Nanobody edits against an archaeal elongation factor 1-beta

The starting design was a 115-residue nanobody (VHH), modelled against elongation factor 1-beta from a Candidatus Bathyarchaeota archaeon. All structures and outcomes here came from computer prediction, and none from laboratory measurement.

Target sequence, possibly a single domain of the protein: MKERLVMVQLKIFPENNEVNLEKLKRDITSVLPQTMNIKKIVEEDLAYGYKVLKAFITMPEETEGGTTKLEEIISSVSGVTQVDVELVWRYEF

Starting nanobody: QVQLVESGGGLVQAGGSLRLSCAASGFTISDYALAWYRQAPGKEREWVAAIISVLDEIKYADSVKGRFTISRDNAKNTVYLQMNSLKPEDTAVYYCYVTGYNDYWGQGTQVTVSA

This is the structural model for those sequences.
Amino acid sequence: MKERLVMVQLKIFPENNEVNLEKLKRDITSVLPQTMNIKKIVEEDLAYGYKVLKAFITMPEETEGGTTKLEEIISSVSGVTQVDVELVWRYEF
Amino acid sequence: QVQLVESGGGLVQAGGSLRLSCAASGFTISDYALAWYRQAPGKEREWVAAIISVLDEIKYADSVKGRFTISRDNAKNTVYLQMNSLKPEDTAVYYCYVTGYNDYWGQGTQVTVSA
């Protein structure tokens, strides 16, 4: 039986406006287990010169720890100060 | 408060067409994934189609591919299901569904396809 996937929509807050966002995206990609896949990641201007990342990441619905595990993994990346889960929805129906 | 209201169901002969509407309130459809499900008498509710606006993705169940088209009108905050080449097997109550932190379902609209 194939695993059912959920889409997790997150905001990822860099430590400051000096964080290299292209490096940050690469670092985030490199730490995710193979079961967690980035479908889209975009930069959003939040305030004067400061940008956040908006990420759409799939993972198995039955992932141990749920979205908390994903949050912990991304929060461990150097240059990330905060991770907010905005939405979770069924990706495979 | 989130609400989904389906309309457009009815009785149609096989080979005919119907267009279902799902009017949404309490949220903006372009920020969420919306789907159509259906439930025939005595069967479990099954997925039919989904529109995932933030990813520009549209997905269909194999049983309806090529016959059904999901679409949206952001100005009316409404999702549609165009159902063509209808078969008796498509007879069901059709439900609109939105997912997020909580799942919300509409009340459903009956579609009956006569032979």

Residues are numbered sequentially along each chain, with no antibody numbering scheme. The nanobody sat along the target's last strand and its terminal residue, F93. In CDR1, Y32 lay against target L87 and A33 against target W89, while A35 joined framework W47 and CDR2's A50 around target F93. Further along CDR2, I52 spanned target W89, Y91 and F93. V54 touched target F56 and W89 and made a backbone hydrogen bond to target K40, L55 rested on target K40, F56 and Y91, and E57 hydrogen-bonded to target Y91. In CDR3, T99 leaned on target W89, and Y101 covered target L87 and hydrogen-bonded to the backbone of target E86.

A script chose the edits, and each candidate was built from and compared with the running best.

Candidate 1. T99->D, in CDR3, lowered predicted affinity. The threonine had rested on target W89, but with aspartate the model could not place the nanobody reliably. A charged carboxylate is costly to bury against an indole ring, which may explain the loss. The starting design remained the running best.

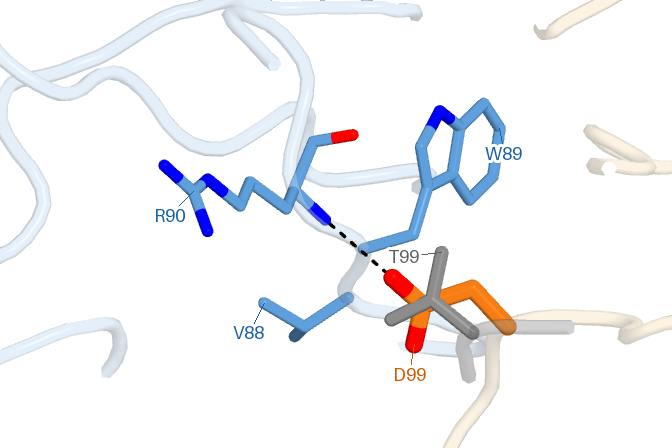
T99->D near target V88, W89 and R90, with the old side chain in gray, the new one in orange and target residues in blue. Dashes in these pictures mark polar contacts in a single prediction; some don't hold up in repeat predictions, and the text doesn't count them.

Candidate 2. A33->W in CDR1, A50->F in CDR2, and G100->I and Y101->N in CDR3 together came out behind in the prediction. The alanines had touched target W89 and F93, respectively, G100 had grazed target V88 and W89, and Y101 had covered target L87. No dependable pose emerged. Three small residues grew and one ring was removed, so crowding and lost packing were both plausible, and no single edit could be blamed.

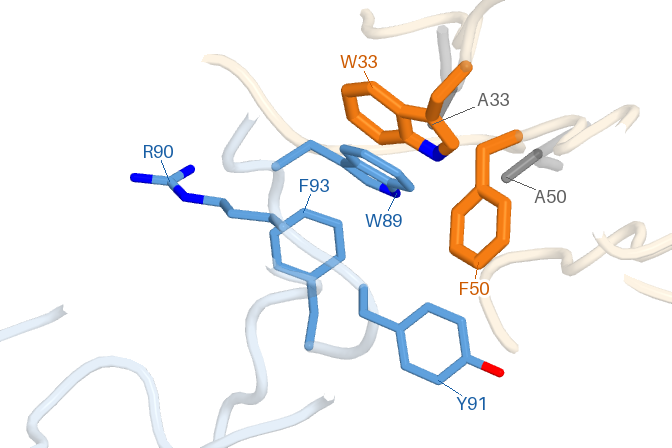
A33->W and A50->F with target W89, R90, Y91 and F93.

Candidate 3. With L55->W in CDR2 and Y101->N in CDR3, the nanobody was less likely to bind, by the model. Leucine had fitted against target K40, F56 and Y91, and tyrosine against target L87. The variant's placement was uncertain. Tryptophan may have been too bulky, or asparagine too small and polar to cover a leucine, but the pairing left this unresolved.

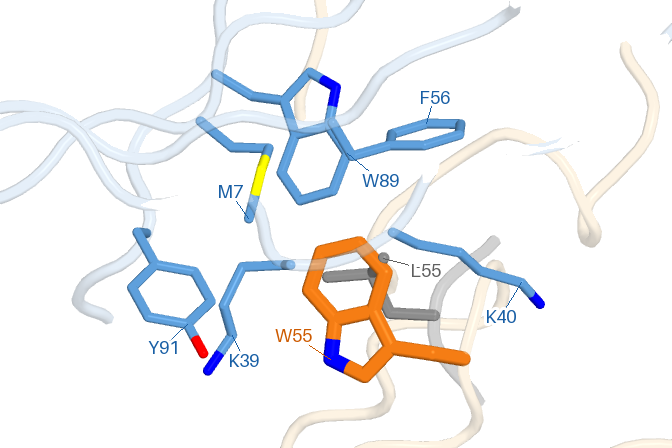
L55->W among target M7, K39, K40, F56, W89 and Y91.

Candidate 4. The CDR2 edit I52->F was inferior by the score. Isoleucine had reached three target aromatics, W89, Y91 and F93, whereas the phenylalanine variant had no trustworthy pose. Both side chains are hydrophobic, so the likelier problem was fitting a larger, rigid ring among those already there.

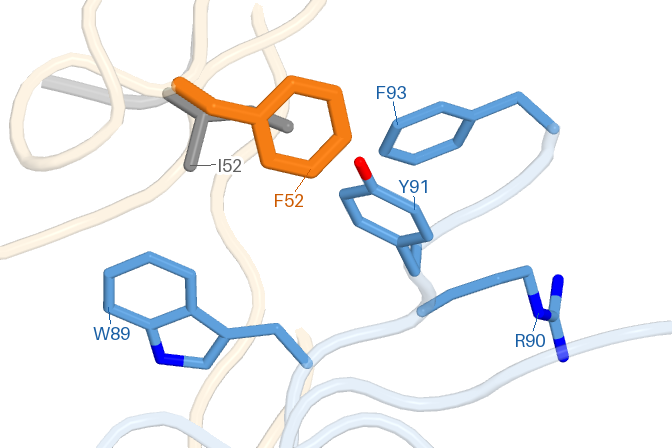
I52->F beside target W89, R90, Y91 and F93.

Candidate 5. Predicted affinity decreased with A50->G in CDR2. The alanine's methyl group had touched target F93, and without it the model did not settle on a binding position. Glycine may have left a gap beside the ring or loosened the nanobody's backbone.

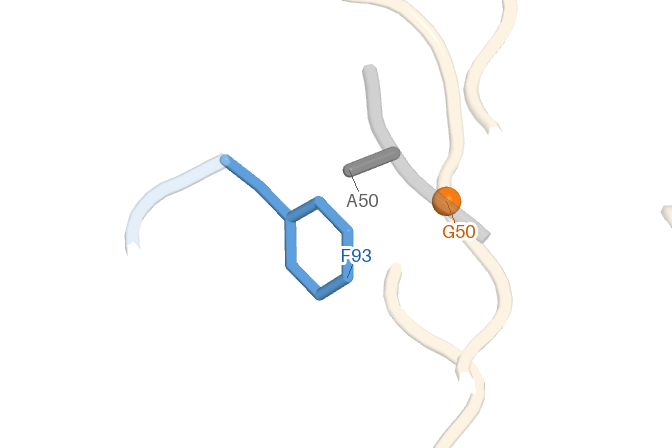
A50->G next to target F93.

Candidate 6. G100->W, in CDR3, came out behind in the prediction. Glycine had only brushed target V88 and W89, and the tryptophan variant could not be positioned with confidence. The loop may have lacked room for a side chain there, or depended on glycine's backbone freedom.

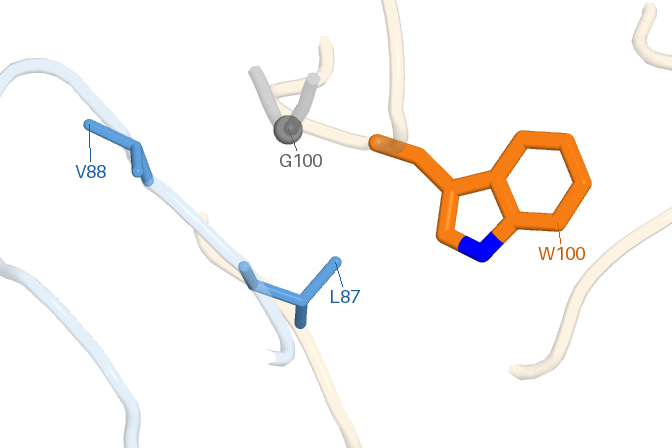
G100->W near target L87 and V88, with the variant laid onto the earlier design's pose.

Candidate 7. T99->M, in CDR3, increased predicted affinity. Like threonine, methionine lay against target W89, but its longer, flexible, nonpolar side chain probably suited the ring better. Elsewhere, binder D31 gained a backbone hydrogen bond to target Q9 and a salt bridge with target K54, and binder L55 picked up target K39 while leaving target F56. Binder A35 lost contact with target F93, and binder V54 lost its hydrogen bond to target K40. This candidate became the running best.

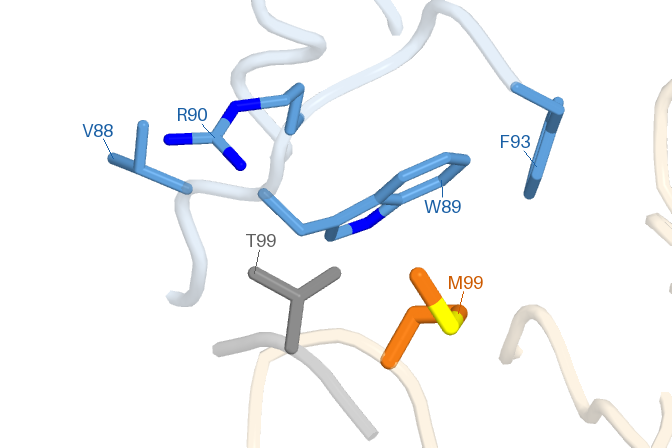
T99->M with target V88, W89, R90 and F93.

Candidate 8. Predicted affinity was much lower with I52->V in CDR2. Isoleucine had contacted target W89, Y91 and F93, and shortening it by one carbon left no credible pose. With these neighbours, the extra reach seemed to matter for filling the space between the rings. Isoleucine stayed.

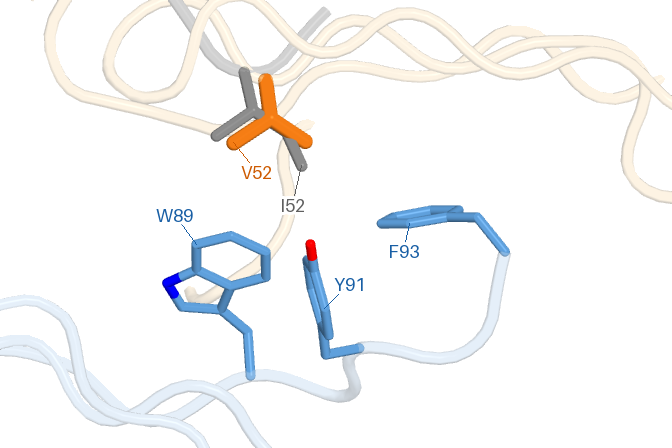
I52->V beside target W89, Y91 and F93.

Candidate 9. The CDR3 edit Y101->F was superior by the score. Both rings lay on target L87, and the tyrosine's original hydrogen bond to target E86 was already absent from the running best. Dropping the hydroxyl therefore had little evident cost, although the unchanged contacts did not explain the gain. F101 was carried forward alongside M99.

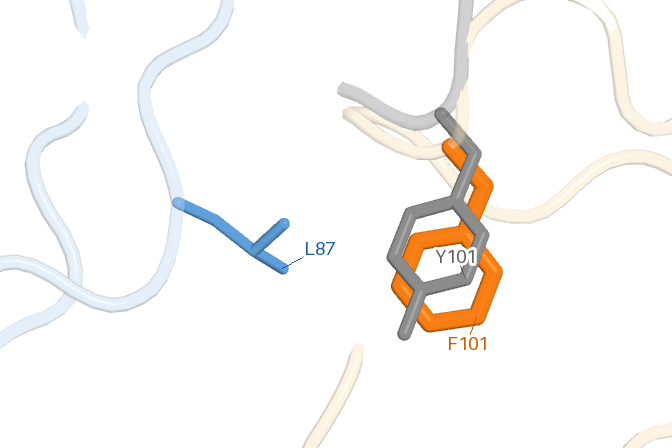
Y101->F against target L87.

Candidate 10. M99->T, restoring the original CDR3 residue, sharply decreased predicted affinity. Threonine still touched target W89, but binder D31 lost its links to target Q9 and K54, and binder I52 came away from target F93. Binder V54 regained its hydrogen bond to target K40, L55 returned to target F56, and binder K59 bonded to the backbone of target Y91, yet these did not compensate. Methionine had now been favored over threonine in two backgrounds, and it was kept.

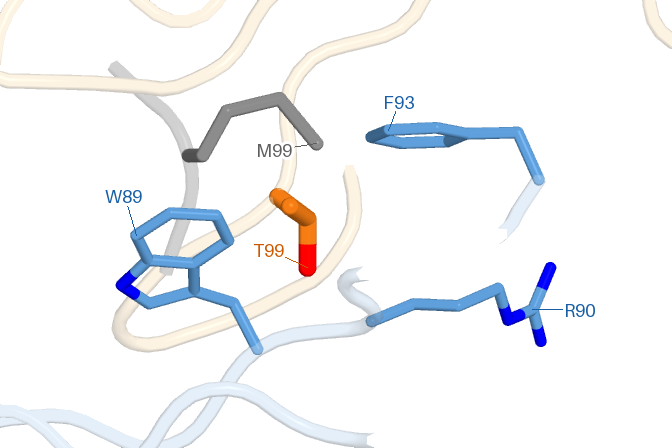
M99->T with target W89, R90 and F93.

Candidate 11. Y32->L and A33->D in CDR1, A50->V in CDR2 and F101->R in CDR3 made the nanobody far less likely to bind, by the model. Y32 and F101 had both touched target L87, A33 had met target W89, and A50 had met target F93. The variant's binding position was unresolved. Placing two charges against hydrophobic surface was a plausible cause, though the four edits could not be separated.

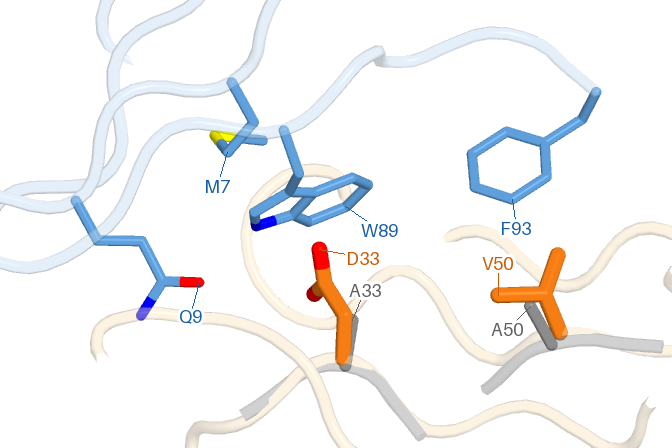
A50->V and A33->D with target M7, Q9, W89 and F93, the variant laid onto the earlier design's pose.

Candidate 12. Y32->S in CDR1, with A50->L, I52->V and V54->I in CDR2, came out ahead in the prediction. Serine gave up the tyrosine's contact with target L87. L50 only skimmed target R90, Y91 and F93, where alanine had sat against F93, and V52 kept target W89 but not F93. I54 held on to target F56 and restored the backbone hydrogen bond to target K40. Binder E57 and K59 settled against target Y91, with K59 bonding to its backbone and leaving target F93, while binder D31 lost its links to target Q9 and K54. Valine at 52 had been strongly disfavored alone, so the larger residues at 50 and 54 may have made up for it. No edit could be credited individually, and all four entered the running best.

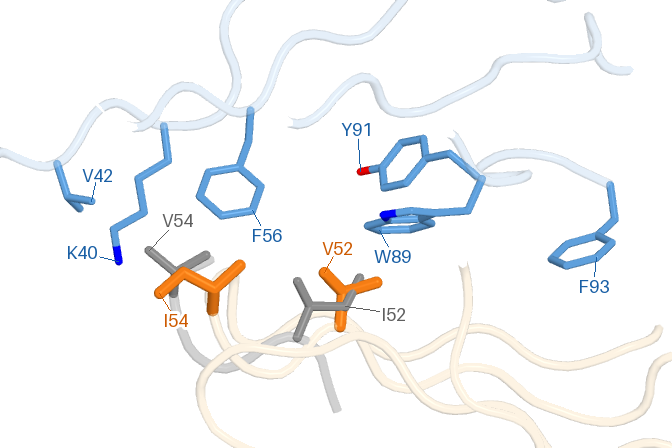
V54->I and I52->V among target K40, V42, F56, W89, Y91 and F93.

Candidate 13. The CDR2 pair L50->V and E57->S was far inferior by the score. Valine sat more closely on target F93 than leucine had, but serine lost the glutamate's salt bridge with target K39 and its hydrogen bond and packing with target Y91. The backbone bonds from binder I54 to target K40 and from binder K59 to target Y91 also went, as did binder L55's contact with target K40. New contacts from binder D31, L55 and M99 to target K54, Y91 and F93, respectively, did not offset this. Losing the glutamate looked the likelier cause, but the pair did not isolate it.

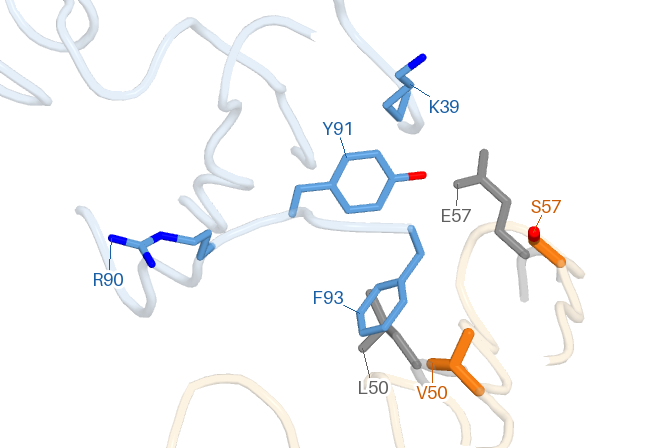
L50->V and E57->S with target K39, R90, Y91 and F93.

Candidate 14. With V52->P in CDR2, predicted affinity decreased steeply. Valine had lain against target W89, and the proline variant yielded no convincing pose. Proline restricts the backbone and lacks an amide hydrogen, so it may have distorted the loop that presented binder I54, L55 and E57.

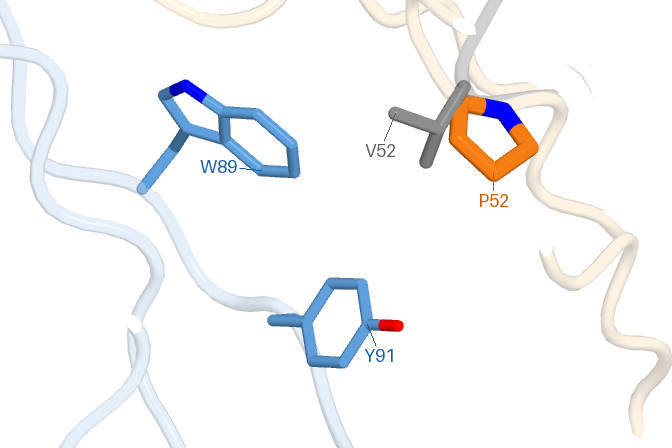
V52->P near target W89 and Y91, with the variant laid onto the earlier design's pose.

Candidate 15. Predicted affinity was higher with I58->T in CDR2 and F101->Y in CDR3. Neither residue at 58 made lasting contact with the target, and tyrosine covered target L87 as phenylalanine had. The one addition was a contact between binder V52 and target Y91. Since phenylalanine had been preferred in candidate 9, the gain could have come from T58 or from the changed background, and the contacts did not settle which. Both edits were carried forward.

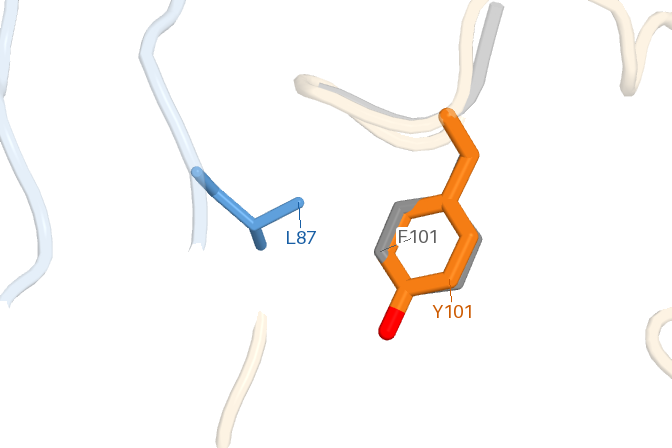
F101->Y against target L87.

Candidate 16. Y101->K, in CDR3, came out far behind in the prediction. Tyrosine had covered target L87, whereas lysine found no stable partner on the target. A flexible, charged side chain was probably a poor substitute for a broad ring over this leucine, consistent with the unfavorable combinations containing asparagine or arginine here. Tyrosine was retained.

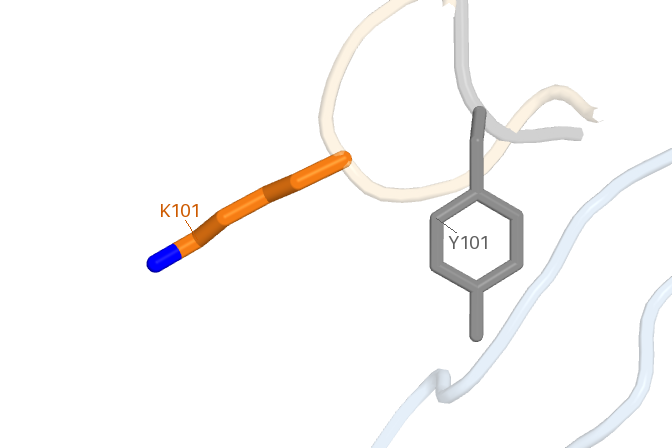
Y101->K, with the old binder laid onto the new pose and no target residue close enough to be drawn.

Candidate 17. G100->N, in CDR3, left the nanobody less likely to bind, by the model. Glycine had lightly touched target L87, V88 and W89, and asparagine made equally marginal contact with target Q9, L87 and W89. That small shift did not explain the loss. Together with the tryptophan result, it suggested that the loop favored glycine's size or flexibility.

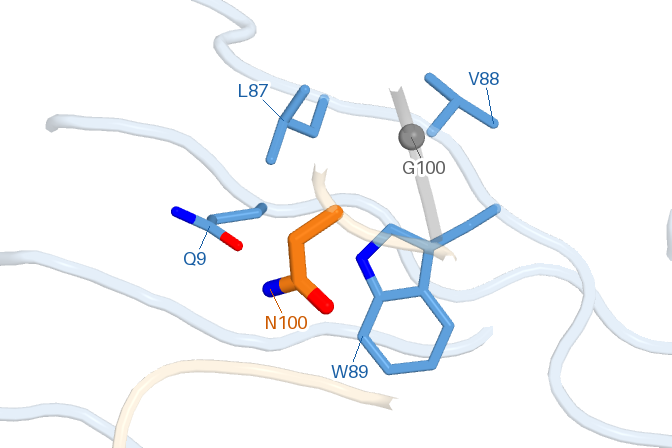
G100->N near target Q9, L87, V88 and W89.

Candidate 18. The CDR2 edit E57->T decreased predicted affinity. Glutamate had formed a salt bridge with target K39 while hydrogen-bonding to and lying against target Y91. Threonine merely grazed Y91, and binder K59 lost its bond to that residue's backbone. The short, neutral side chain apparently could not serve both partners, and glutamate stayed.

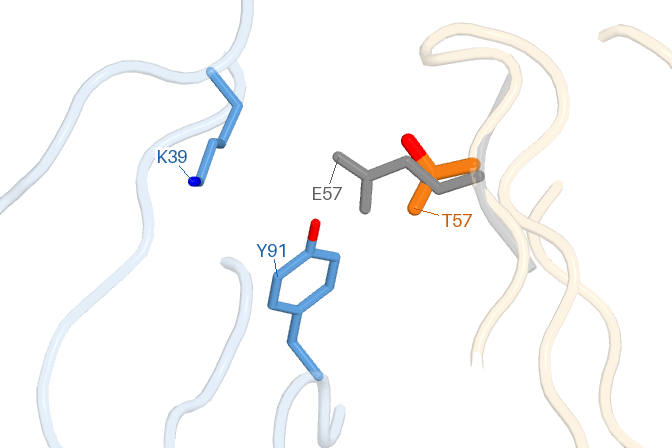
E57->T with target K39 and Y91.

Candidate 19. Predicted affinity was far lower with E57->N in CDR2. Asparagine kept a hydrogen bond to target Y91 but lost the packing against it and the salt bridge with target K39. Binder V52 and K59 also lost their packing and backbone bond, respectively, to target Y91, and binder M99 slipped off target R90. A hydrogen bond alone thus seemed insufficient, pointing to glutamate's charge and length as the useful features.

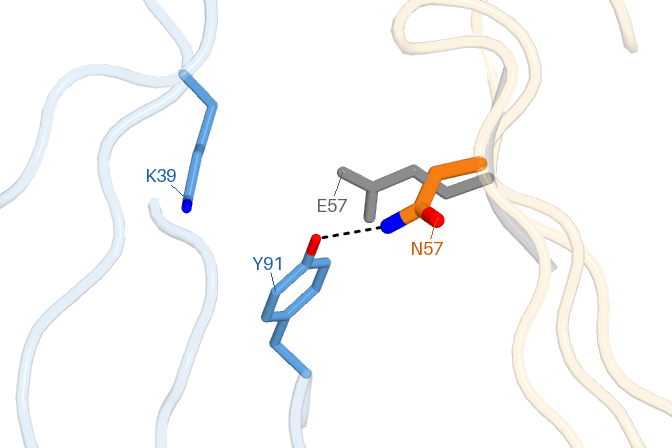
E57->N with target K39 and Y91.

The overall best was candidate 15, which carried Y32->S, A50->L, I52->V, V54->I, I58->T and T99->M, with position 101 back at its original tyrosine. Its predicted affinity was much higher than the starting design's, and its interface was modelled with confidence.

Final nanobody: QVQLVESGGGLVQAGGSLRLSCAASGFTISDSALAWYRQAPGKEREWVALIVSILDETKYADSVKGRFTISRDNAKNTVYLQMNSLKPEDTAVYYCYVMGYNDYWGQGTQVTVSA

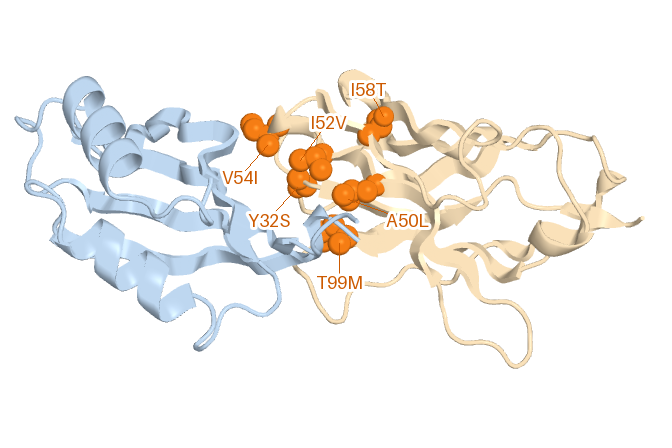
The whole final complex, with the target in pale blue, the binder in pale orange and the side chains that differ from the start as orange spheres.

The predictions favored a binder that covered the target's last strand with closely fitted hydrophobic side chains. Target W89 was met by binder A33, V52 and M99, with methionine preferred to threonine and also reaching target R90. Target L87 called for an aromatic ring at binder position 101, either tyrosine or phenylalanine, and target F93 rested against framework W47. Position 52 suited a branched aliphatic residue, with valine favored only alongside the accompanying edits at 32, 50 and 54.

On the other side of the site, binder I54 and L55 covered target K39, K40 and F56, with a backbone hydrogen bond from I54 to K40. The clearest polar preference was for glutamate at binder position 57, linking target K39 and Y91. Nearby, binder K59 bonded to the backbone of target Y91 and formed a salt bridge with target E92.

The predictions argued against aspartate at binder position 99, lysine at 101, phenylalanine or proline at 52, glycine at 50, replacing the glycine at 100, and shorter neutral residues at 57.